# Minibinder variants against a TRIM33-like ligase

The target was E3 ubiquitin-protein ligase TRIM33-like from Mercenaria mercenaria.

Target sequence: MAEGRNQTSIQDGSDADIAFACTPCSADGTREEAIKYCSECDEYLCTTCTKYHHKMKASRDHKLVDTEEGRQELLDVKTTAKIKCRQPQDRDIEMFCGTHDMVYCLMCIATDHRSFCDVTSLKDASRTNFQHEDIERLKDESESLKERLVASEKKKQENIVFVEEKRNNIQKRVTEVEDGMIQHIKTLSKQANCTLNETYTIVKSDLESYIAKLRRRI

Starting binder: MSEEEEEHQQYLYTIAPFYKSAVRNGSGDIKKLKAMIRYGMRLFKDNKSVVELLQVQLEVLELMEAQQN

In silico complex, binder last:
Amino acid sequence: MAEGRNQTSIQDGSDADIAFACTPCSADGTREEAIKYCSECDEYLCTTCTKYHHKMKASRDHKLVDTEEGRQELLDVKTTAKIKCRQPQDRDIEMFCGTHDMVYCLMCIATDHRSFCDVTSLKDASRTNFQHEDIERLKDESESLKERLVASEKKKQENIVFVEEKRNNIQKRVTEVEDGMIQHIKTLSKQANCTLNETYTIVKSDLESYIAKLRRRI
Amino acid sequence: MSEEEEEHQQYLYTIAPFYKSAVRNGSGDIKKLKAMIRYGMRLFKDNKSVVELLQVQLEVLELMEAQQN
């Protein structure tokens, strides 16, 4: 099954001579060409690392595929499964509606776009190349949005700092009011005790005087 | 146009509306869309303009994800 000519040499970087480098060997600082891919570990494996993979209890049951087949299998799962119609779910996207500037499956076209929509197959619509100017325009639009999102994040952080400062100021003012009320109550209590002591002293002195007067007649 | 070039153009015509919808609505499966964009960056690795576009779009989606938390 792997007799087809696959153009698997994809160069990324100035010194890459290996289409798929073995992941464990790369971690050890060596470059070995991988022959298998393990989707469960997300690792490319050279001949030697494949043998270890089969011997380890944790990994001996993992399904290994050839490197180009493994790359294609991962891309097929991520790409075709993720490029599906939103309603109904899981149907292939095959059509482009120029009226709505959106892509759809055949079922969506049949049910929602029967009349008055400029519908073509996705394949036919895509015969017009994205121009360099279109790509640059989309890039500029995305950069502008990124700048707005970054500014919004910064503003939210500034608002958080402001709110925290206001909370701290309010807590301080509440404590100051509490302390003032307590001090006022203490002052009133001192005044009441002074009045009580003055009254007591007067009453006691009067009583002592009466006692002294009674003792003079006896 | 080769079959490879047609697949590349179909990818671009597919990803652009999905990205636009995700940004406009603030919803959808952002994790899946990010995976589709990373695939595109590998698919178009020799086309600097497309990789730069996809990289910026990926950064926008990451910012949107972070601000939802």
């Amino acid at each position: 099954m792997a007799e087809g000519r696959n153009q698997t040499s994809i160069q990324d970087g100035s010194d890459a001579d290996i289409a798929f480098a073995c992941t464990p060997c790369s971690a050890d600082g060596t470059r070995e060409e991988a022959i298998k891919y393990c989707s469960e570990c997300d690792e490319y494996l050279c001949t030697t690392c494949t043998k270890y993979h089969h011997k380890m209890k944790a990994s001996r049951d993992h399904k290994l595929v050839d490197t180009e087949e493994g790359r294609q299998e991962l891309l097929d799962v991520k790409t075709t499964a993720k490029i599906k119609c939103r309603q109904p779910q899981d149907r292939d996207i095959e059509m482009f509606c120029g009226t709505h500037d959106m892509v759809y499956c055949l079922m969506c076209i049949a049910t929602d776009h029967r009349s008055f929509c400029d519908v073509t197959s996705l394949k036919d619509a895509s015969r017009t190349n994205f121009q360099h100017e279109d790509i640059e325009r989309l890039k500029d639009e995305s950069e502008s949005l990124k700048e707005r999102l970054v500014a919004s994040e910064k503003k939210k952080q500034e608002n958080i700092v402001f709110v925290e400062e206001k909370r701290n100021n309010i807590q301080k003012r509440v404590t100051e009011v509490e302390d003032g009320m307590i001090q006022h109550i203490k002052t009133l209590s001192k005044q009441a005790n002074c009045t009580l002591n003055e009254t007591y002293t007067i009453v006691k002195s009067d009583l002592e005087s009466y006692i002294a007067k009674l003792r003079r007649r006896i | 146009m080769s079959e490879e070039e047609e697949e590349h153009q179909q990818y671009l015509y597919t990803i652009a509306p999905f990205y636009k919808s995700a940004v406009r609505n603030g919803s959808g499966d952002i994790k899946k869309l990010k995976a589709m964009i990373r695939y595109g960056m590998r698919l178009f690795k020799d086309n600097k303009s497309v990789v730069e576009l996809l990289q910026v779009q990926l950064e926008v989606l990451e910012l949107m994800e972070a601000q939802q938390n």

All structures and changes in binding were computed from modelled interfaces, not measured.

## Contacts along the three binder helices

The first candidate carried p.Ala35Asn in binder helix 2, where alanine had no steady target contact. Predicted affinity was essentially unchanged, and the parent sequence was retained. The pose shifted, but asparagine found no lasting partner either.

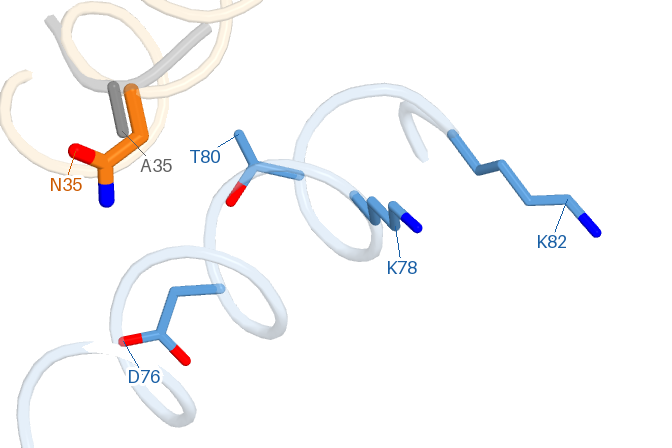
The p.Ala35Asn site near target Asp76, Lys78, Thr80 and Lys82, with the old side chain gray, the new one orange and target residues blue. Each close-up shows one of several predicted models, with close polar atoms joined by dashes; only those that persist from model to model count as bonds in the text.

Next, p.Phe18Leu was combined with p.Leu53Phe. Phe18, in helix 1, had packed against target Arg86, Ile93 and Val103, and Leu53, in helix 3, against target Ile135, Leu138 and Lys139. The pair scored far below the parent sequence. No reliable pose emerged, so the cost could not be assigned to either replacement.

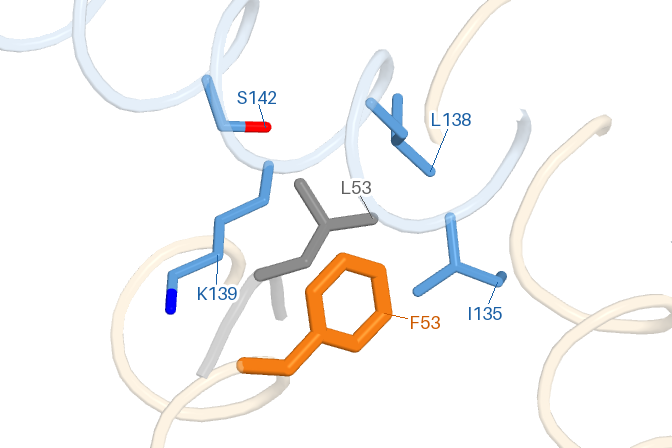
Replacement p.Leu53Phe beside target Ile135, Leu138, Lys139 and Ser142.

In helix 1, p.Ser21Ala removed a hydroxyl that had hydrogen-bonded to target Arg86. Predicted affinity fell, and the binder's placement became uncertain. Alanine was probably too small to offer another contact in exchange.

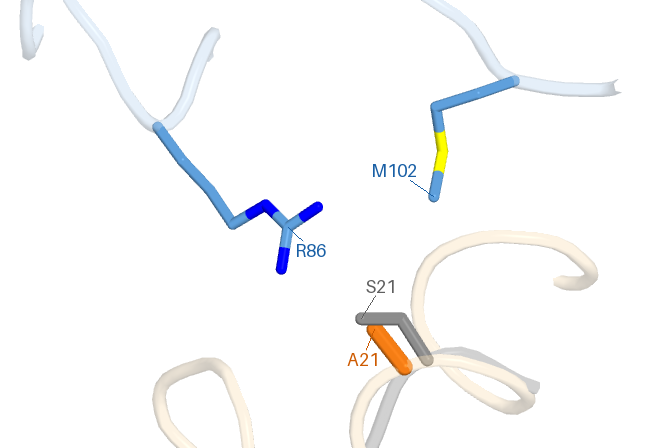
Replacement p.Ser21Ala laid onto the parent pose, with target Arg86 and Met102.

Replacement p.Leu53Phe was then tested alone at the contact with target Ile135, Leu138 and Lys139. It was predicted to impair binding, though less than the earlier pair. No dependable pose was found; the rigid ring may have fitted poorly in a space that suited leucine.

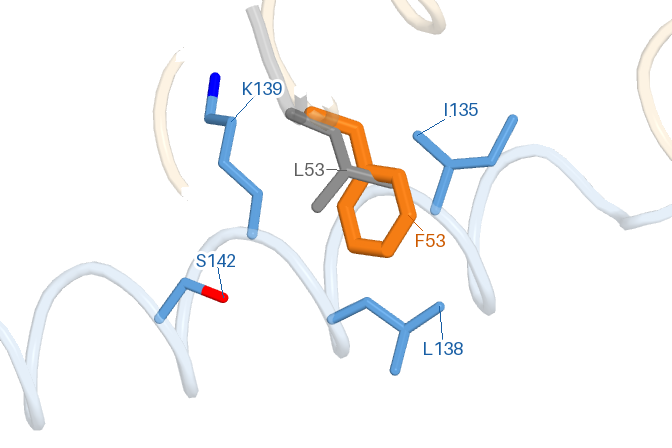
Replacement p.Leu53Phe laid onto the parent pose, with target Ile135, Leu138, Lys139 and Ser142.

Another candidate combined p.Tyr19Leu, p.Lys32Tyr and p.Leu53Asp. Tyr19 had hydrogen-bonded to target Ser142, Lys32 had lacked a steady partner, and Leu53 had rested on target Ile135, Leu138 and Lys139. Predicted affinity dropped sharply, leaving no credible pose. A carboxylate against nonpolar side chains was a plausible cause, although it was not isolated.

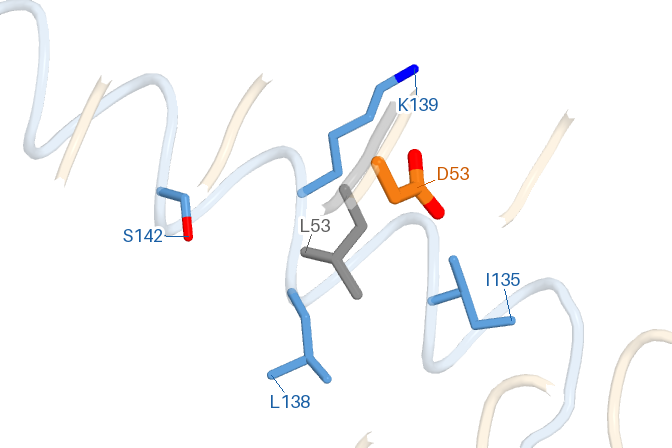
Replacement p.Leu53Asp laid onto the parent pose, with target Ile135, Leu138, Lys139 and Ser142.

With p.Leu53Lys, a positive charge took the leucine's place at that same patch. This candidate scored far below the parent sequence and could not be placed reliably. Together, the position 53 variants suggested a need for a medium-sized aliphatic side chain.

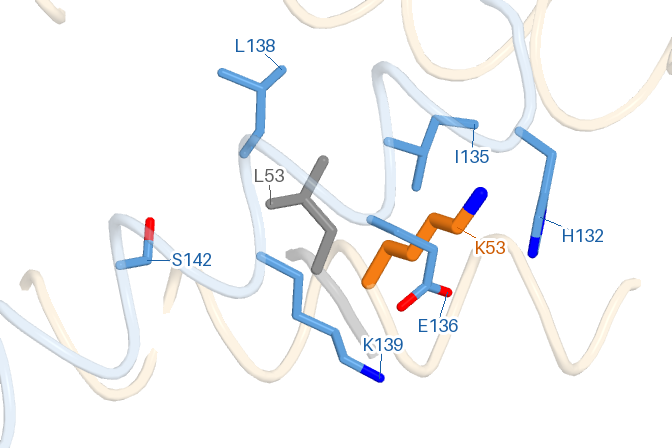
Replacement p.Leu53Lys laid onto the parent pose, with target His132, Ile135, Glu136, Leu138, Lys139 and Ser142.

## The surface around target Arg86 and Met102

Replacements p.Ser21His, p.Lys32Tyr and p.Tyr39Arg were made together. Of the old residues, only Ser21 had a steady contact, its hydrogen bond to target Arg86. The combination was predicted to improve binding and became the parent sequence. In a shifted pose, His21 packed against target Met102, Tyr32 against Arg86 and Arg39 against Val77, while binder Glu6 gained a salt bridge to target Arg127. The broader interface probably helped, but no single replacement could be credited.

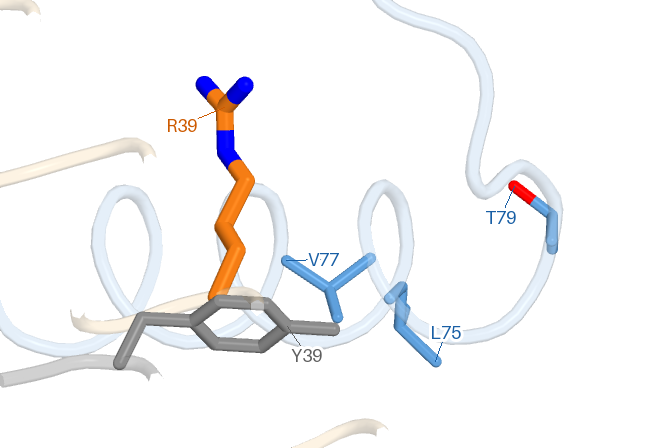
Replacement p.Tyr39Arg beside target Leu75, Val77 and Thr79.

The next candidate paired p.Phe18Leu with p.Tyr19Phe. Phe18 now lay against target Ile93, Met102 and Val103, and Tyr19 still bonded to target Ser142. Predicted affinity rose, and both replacements were carried forward. Leu18 kept the Val103 contact, and Phe19 packed against target Leu145. As the pose moved, binder Thr14 reached target Leu122 and binder Ile15 reached target Ile83. Helix 1 may have settled better overall, so leucine at 18 appeared to depend on its surroundings.

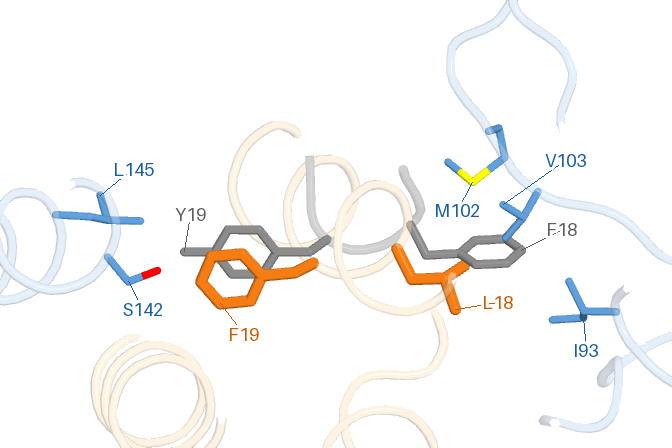
Replacements p.Phe18Leu and p.Tyr19Phe with target Ile93, Met102, Val103, Ser142 and Leu145.

In helix 2, p.Tyr32Glu accompanied p.Arg42Lys. Tyr32 had packed against target Lys84 and Arg86 and bonded to the Lys84 backbone, whereas Arg42 had only grazed target Gln72. The pair was predicted to diminish binding greatly. Neither new residue held a steady contact, and several helix 1 contacts disappeared. Losing the tyrosine seemed the likelier cause, since a complementary charge would not replace its broad packing surface.

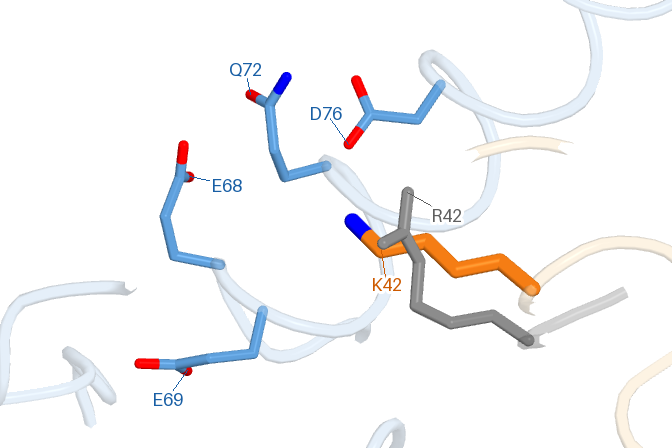
Replacement p.Arg42Lys near target Glu68, Glu69, Gln72 and Asp76.

Replacement p.Asp29Asn neutralized a binder loop residue that had packed against target Arg86 and formed a salt bridge with it. It scored level with the parent sequence and was not adopted. Asn29 kept the packing, suggesting that the charge pair contributed little.

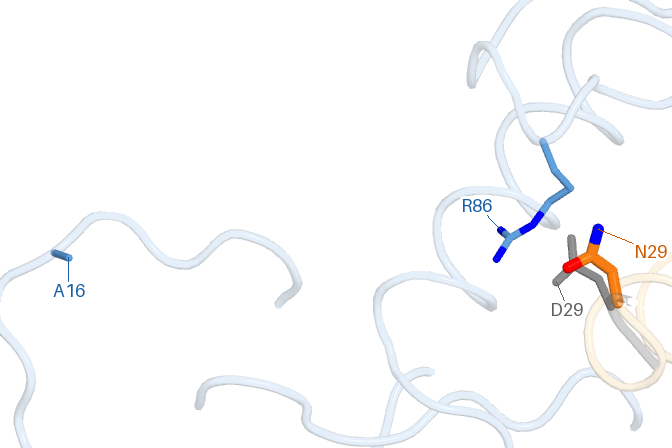
Replacement p.Asp29Asn with target Ala16 and Arg86.

## Helix 1 and neighbouring polar contacts

At binder Leu12, which had touched target Phe130 and Ile135, p.Leu12Ala shortened the side chain. Predicted affinity held steady, so leucine stayed. Ala12 retained only Phe130, and new contacts elsewhere, including binder Lys31 with target Glu43, may have offset the loss.

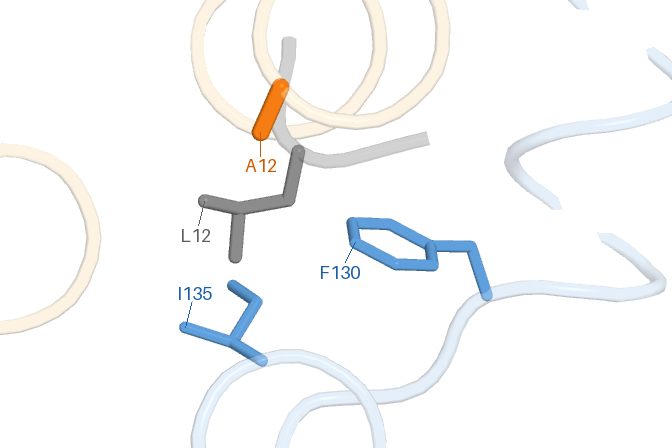
Replacement p.Leu12Ala with target Phe130 and Ile135.

Replacements p.Lys20Ser and p.Arg39Leu removed two positive charges. Lys20 had formed a salt bridge with target Asp101, and Arg39 had hydrogen-bonded to the backbone of target Thr80 and Lys82. Predicted affinity fell steeply, and no trustworthy pose remained. Neither new side chain could readily reproduce those interactions, but their separate costs were unresolved.

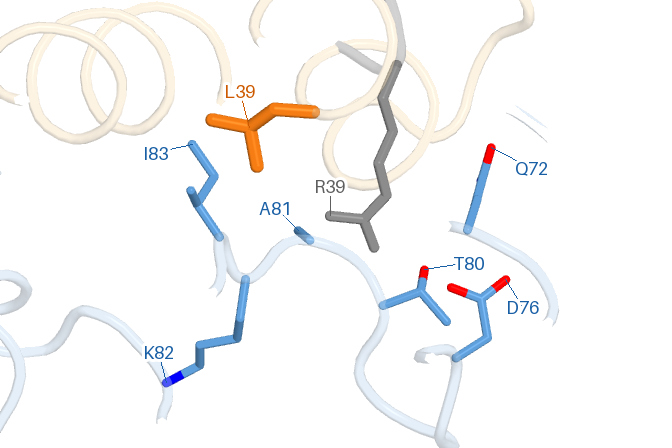
Replacement p.Arg39Leu laid onto the parent pose, with target Gln72, Asp76, Thr80, Ala81, Lys82 and Ile83.

Replacement p.Pro17Thr altered a helix 1 residue lying against target Met102 and Val103. It was predicted to boost binding and entered the parent sequence. Thr17 kept both partners. Further along the helix, binder Glu6 gained a salt bridge to target Lys123 and binder Gln9 bonded to the backbone of target Ser126, while a few packing contacts were lost. Restoring the backbone amide hydrogen that proline lacks may have allowed a more regular helix.

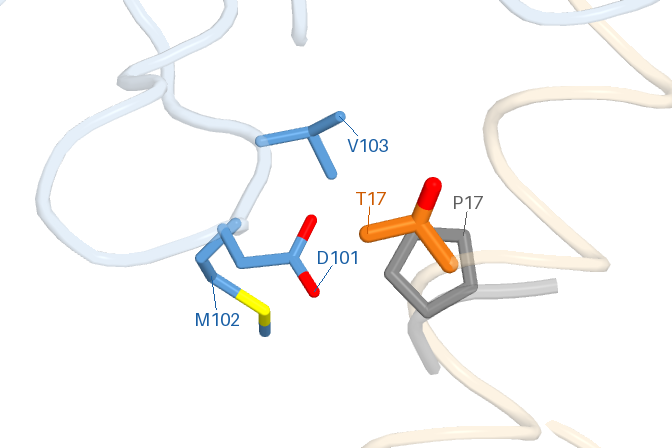
Replacement p.Pro17Thr with target Asp101, Met102 and Val103.

The following candidate carried p.Leu12Met and p.Thr17Met, where the old residues had touched target Phe130 and the Met102–Val103 pair, respectively. Predicted affinity barely moved, and neither replacement was kept. Both methionines preserved those contacts and Met17 also reached target Asp101, but binder Leu18 lost Met102 and Val103. The longer side chain at 17 perhaps just displaced its neighbour.

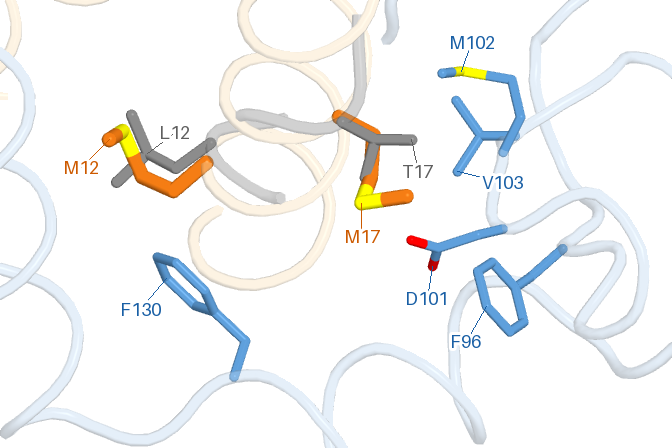
Replacements p.Thr17Met and p.Leu12Met with target Phe96, Asp101, Met102, Val103 and Phe130.

## The margins of the interface

Replacements p.Arg24Trp and p.Gln57Met changed a residue salt-bridged to target Asp101 and one that only brushed target Ser142. The candidate scored about the same as the parent sequence, which was retained. Trp24 had no steady partner, and Met57 remained marginal. The Arg24 bridge appeared dispensable, possibly because binder Lys20 also paired with Asp101.

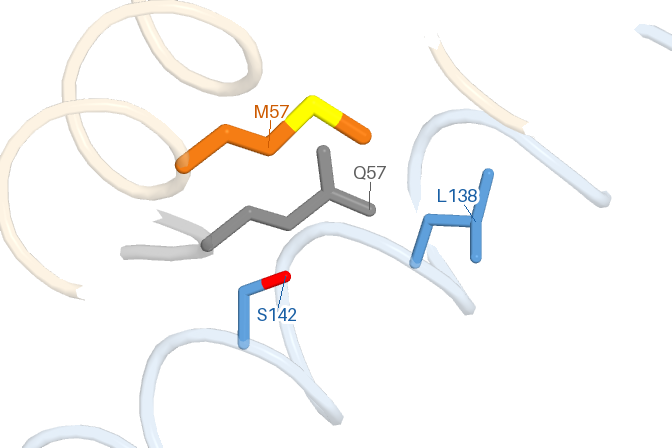
Replacement p.Gln57Met with target Leu138 and Ser142.

In helix 1, p.Glu6Gln was combined with p.Phe19Asn. Glu6 had formed salt bridges with target Lys123 and Arg127, while Phe19 now lightly touched target Ser142 and Leu145. The pair was predicted to impair binding severely. Gln6 merely packed against Lys123, Asn19 had no steady contact, and binder Gln9 lost target Ser126. Either the missing charge or the missing ring could have been responsible.

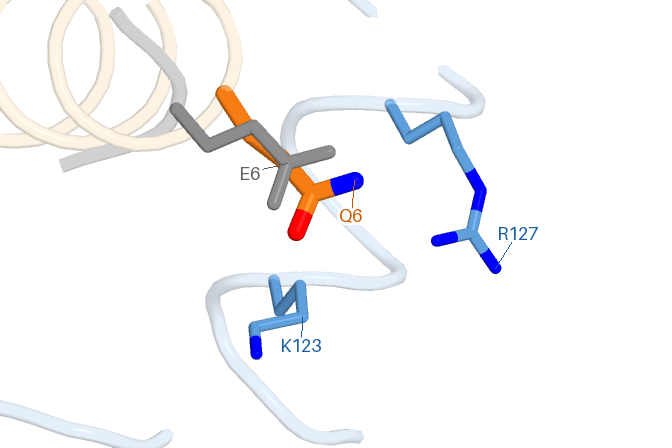
Replacement p.Glu6Gln with target Lys123 and Arg127.

Replacement p.Arg39Leu was also paired with p.Arg42Met. Arg39 had bonded to the backbone of target Thr80 and Lys82, and Arg42 had packed against target Gln72 and formed a salt bridge with Asp76. Predicted affinity was comparable to that of the parent sequence, which stayed in place. In a shifted pose, both new residues touched target Leu74, and Met42 also reached target Phe20. Nonpolar packing apparently substituted for polar contacts. This pointed toward p.Lys20Ser in the earlier loss, although the backgrounds differed.

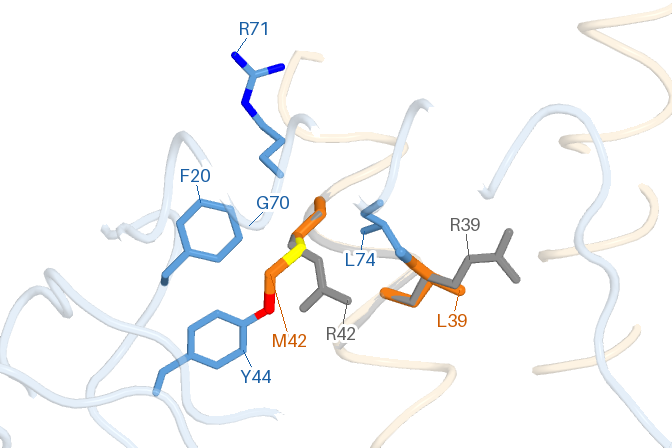
Replacements p.Arg42Met and p.Arg39Leu, with the old binder laid onto the new pose, near target Phe20, Tyr44, Gly70, Arg71 and Leu74.

## The whole interface

The best design carried p.Pro17Thr, p.Phe18Leu, p.Tyr19Phe, p.Ser21His, p.Lys32Tyr and p.Tyr39Arg. It scored far above the starting binder, with a confidently predicted interface.

Final binder: MSEEEEEHQQYLYTIATLFKHAVRNGSGDIKYLKAMIRRGMRLFKDNKSVVELLQVQLEVLELMEAQQN

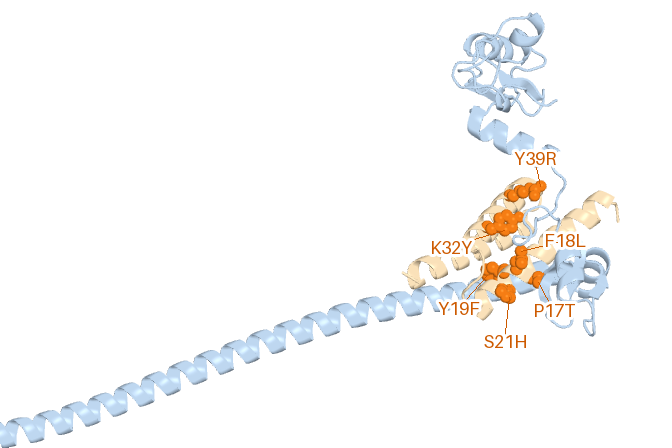
The final complex, with the target pale blue, the binder pale orange and side chains that differ from the start as orange spheres.

The predictions favored a nonpolar core edged with complementary charges. The clearest requirement was leucine at binder position 53, against target Ile135 and Leu138, where phenylalanine and charged residues were best avoided. At target Met102 and Val103, threonine was preferred to proline at binder position 17, alongside Leu18 and His21; alanine at 21 was disfavored. Binder Tyr13, against target Phe96 and Phe130, and Val56, Val60 and Leu63, along the target helix from Ser142 to Leu149, also carried the modelled interface but were never varied.

Evidence from combined replacements favored aromatic residues at binder positions 19 and 32, an acid at 6 facing target Lys123 and Arg127, and a base at 20 facing target Asp101. Candidates that removed these features fared poorly. Binder positions 12, 24, 29, 35 and 57 tolerated the changes tried, and positions 39 and 42 accepted either arginines or a nonpolar pair, with no predicted gain from switching.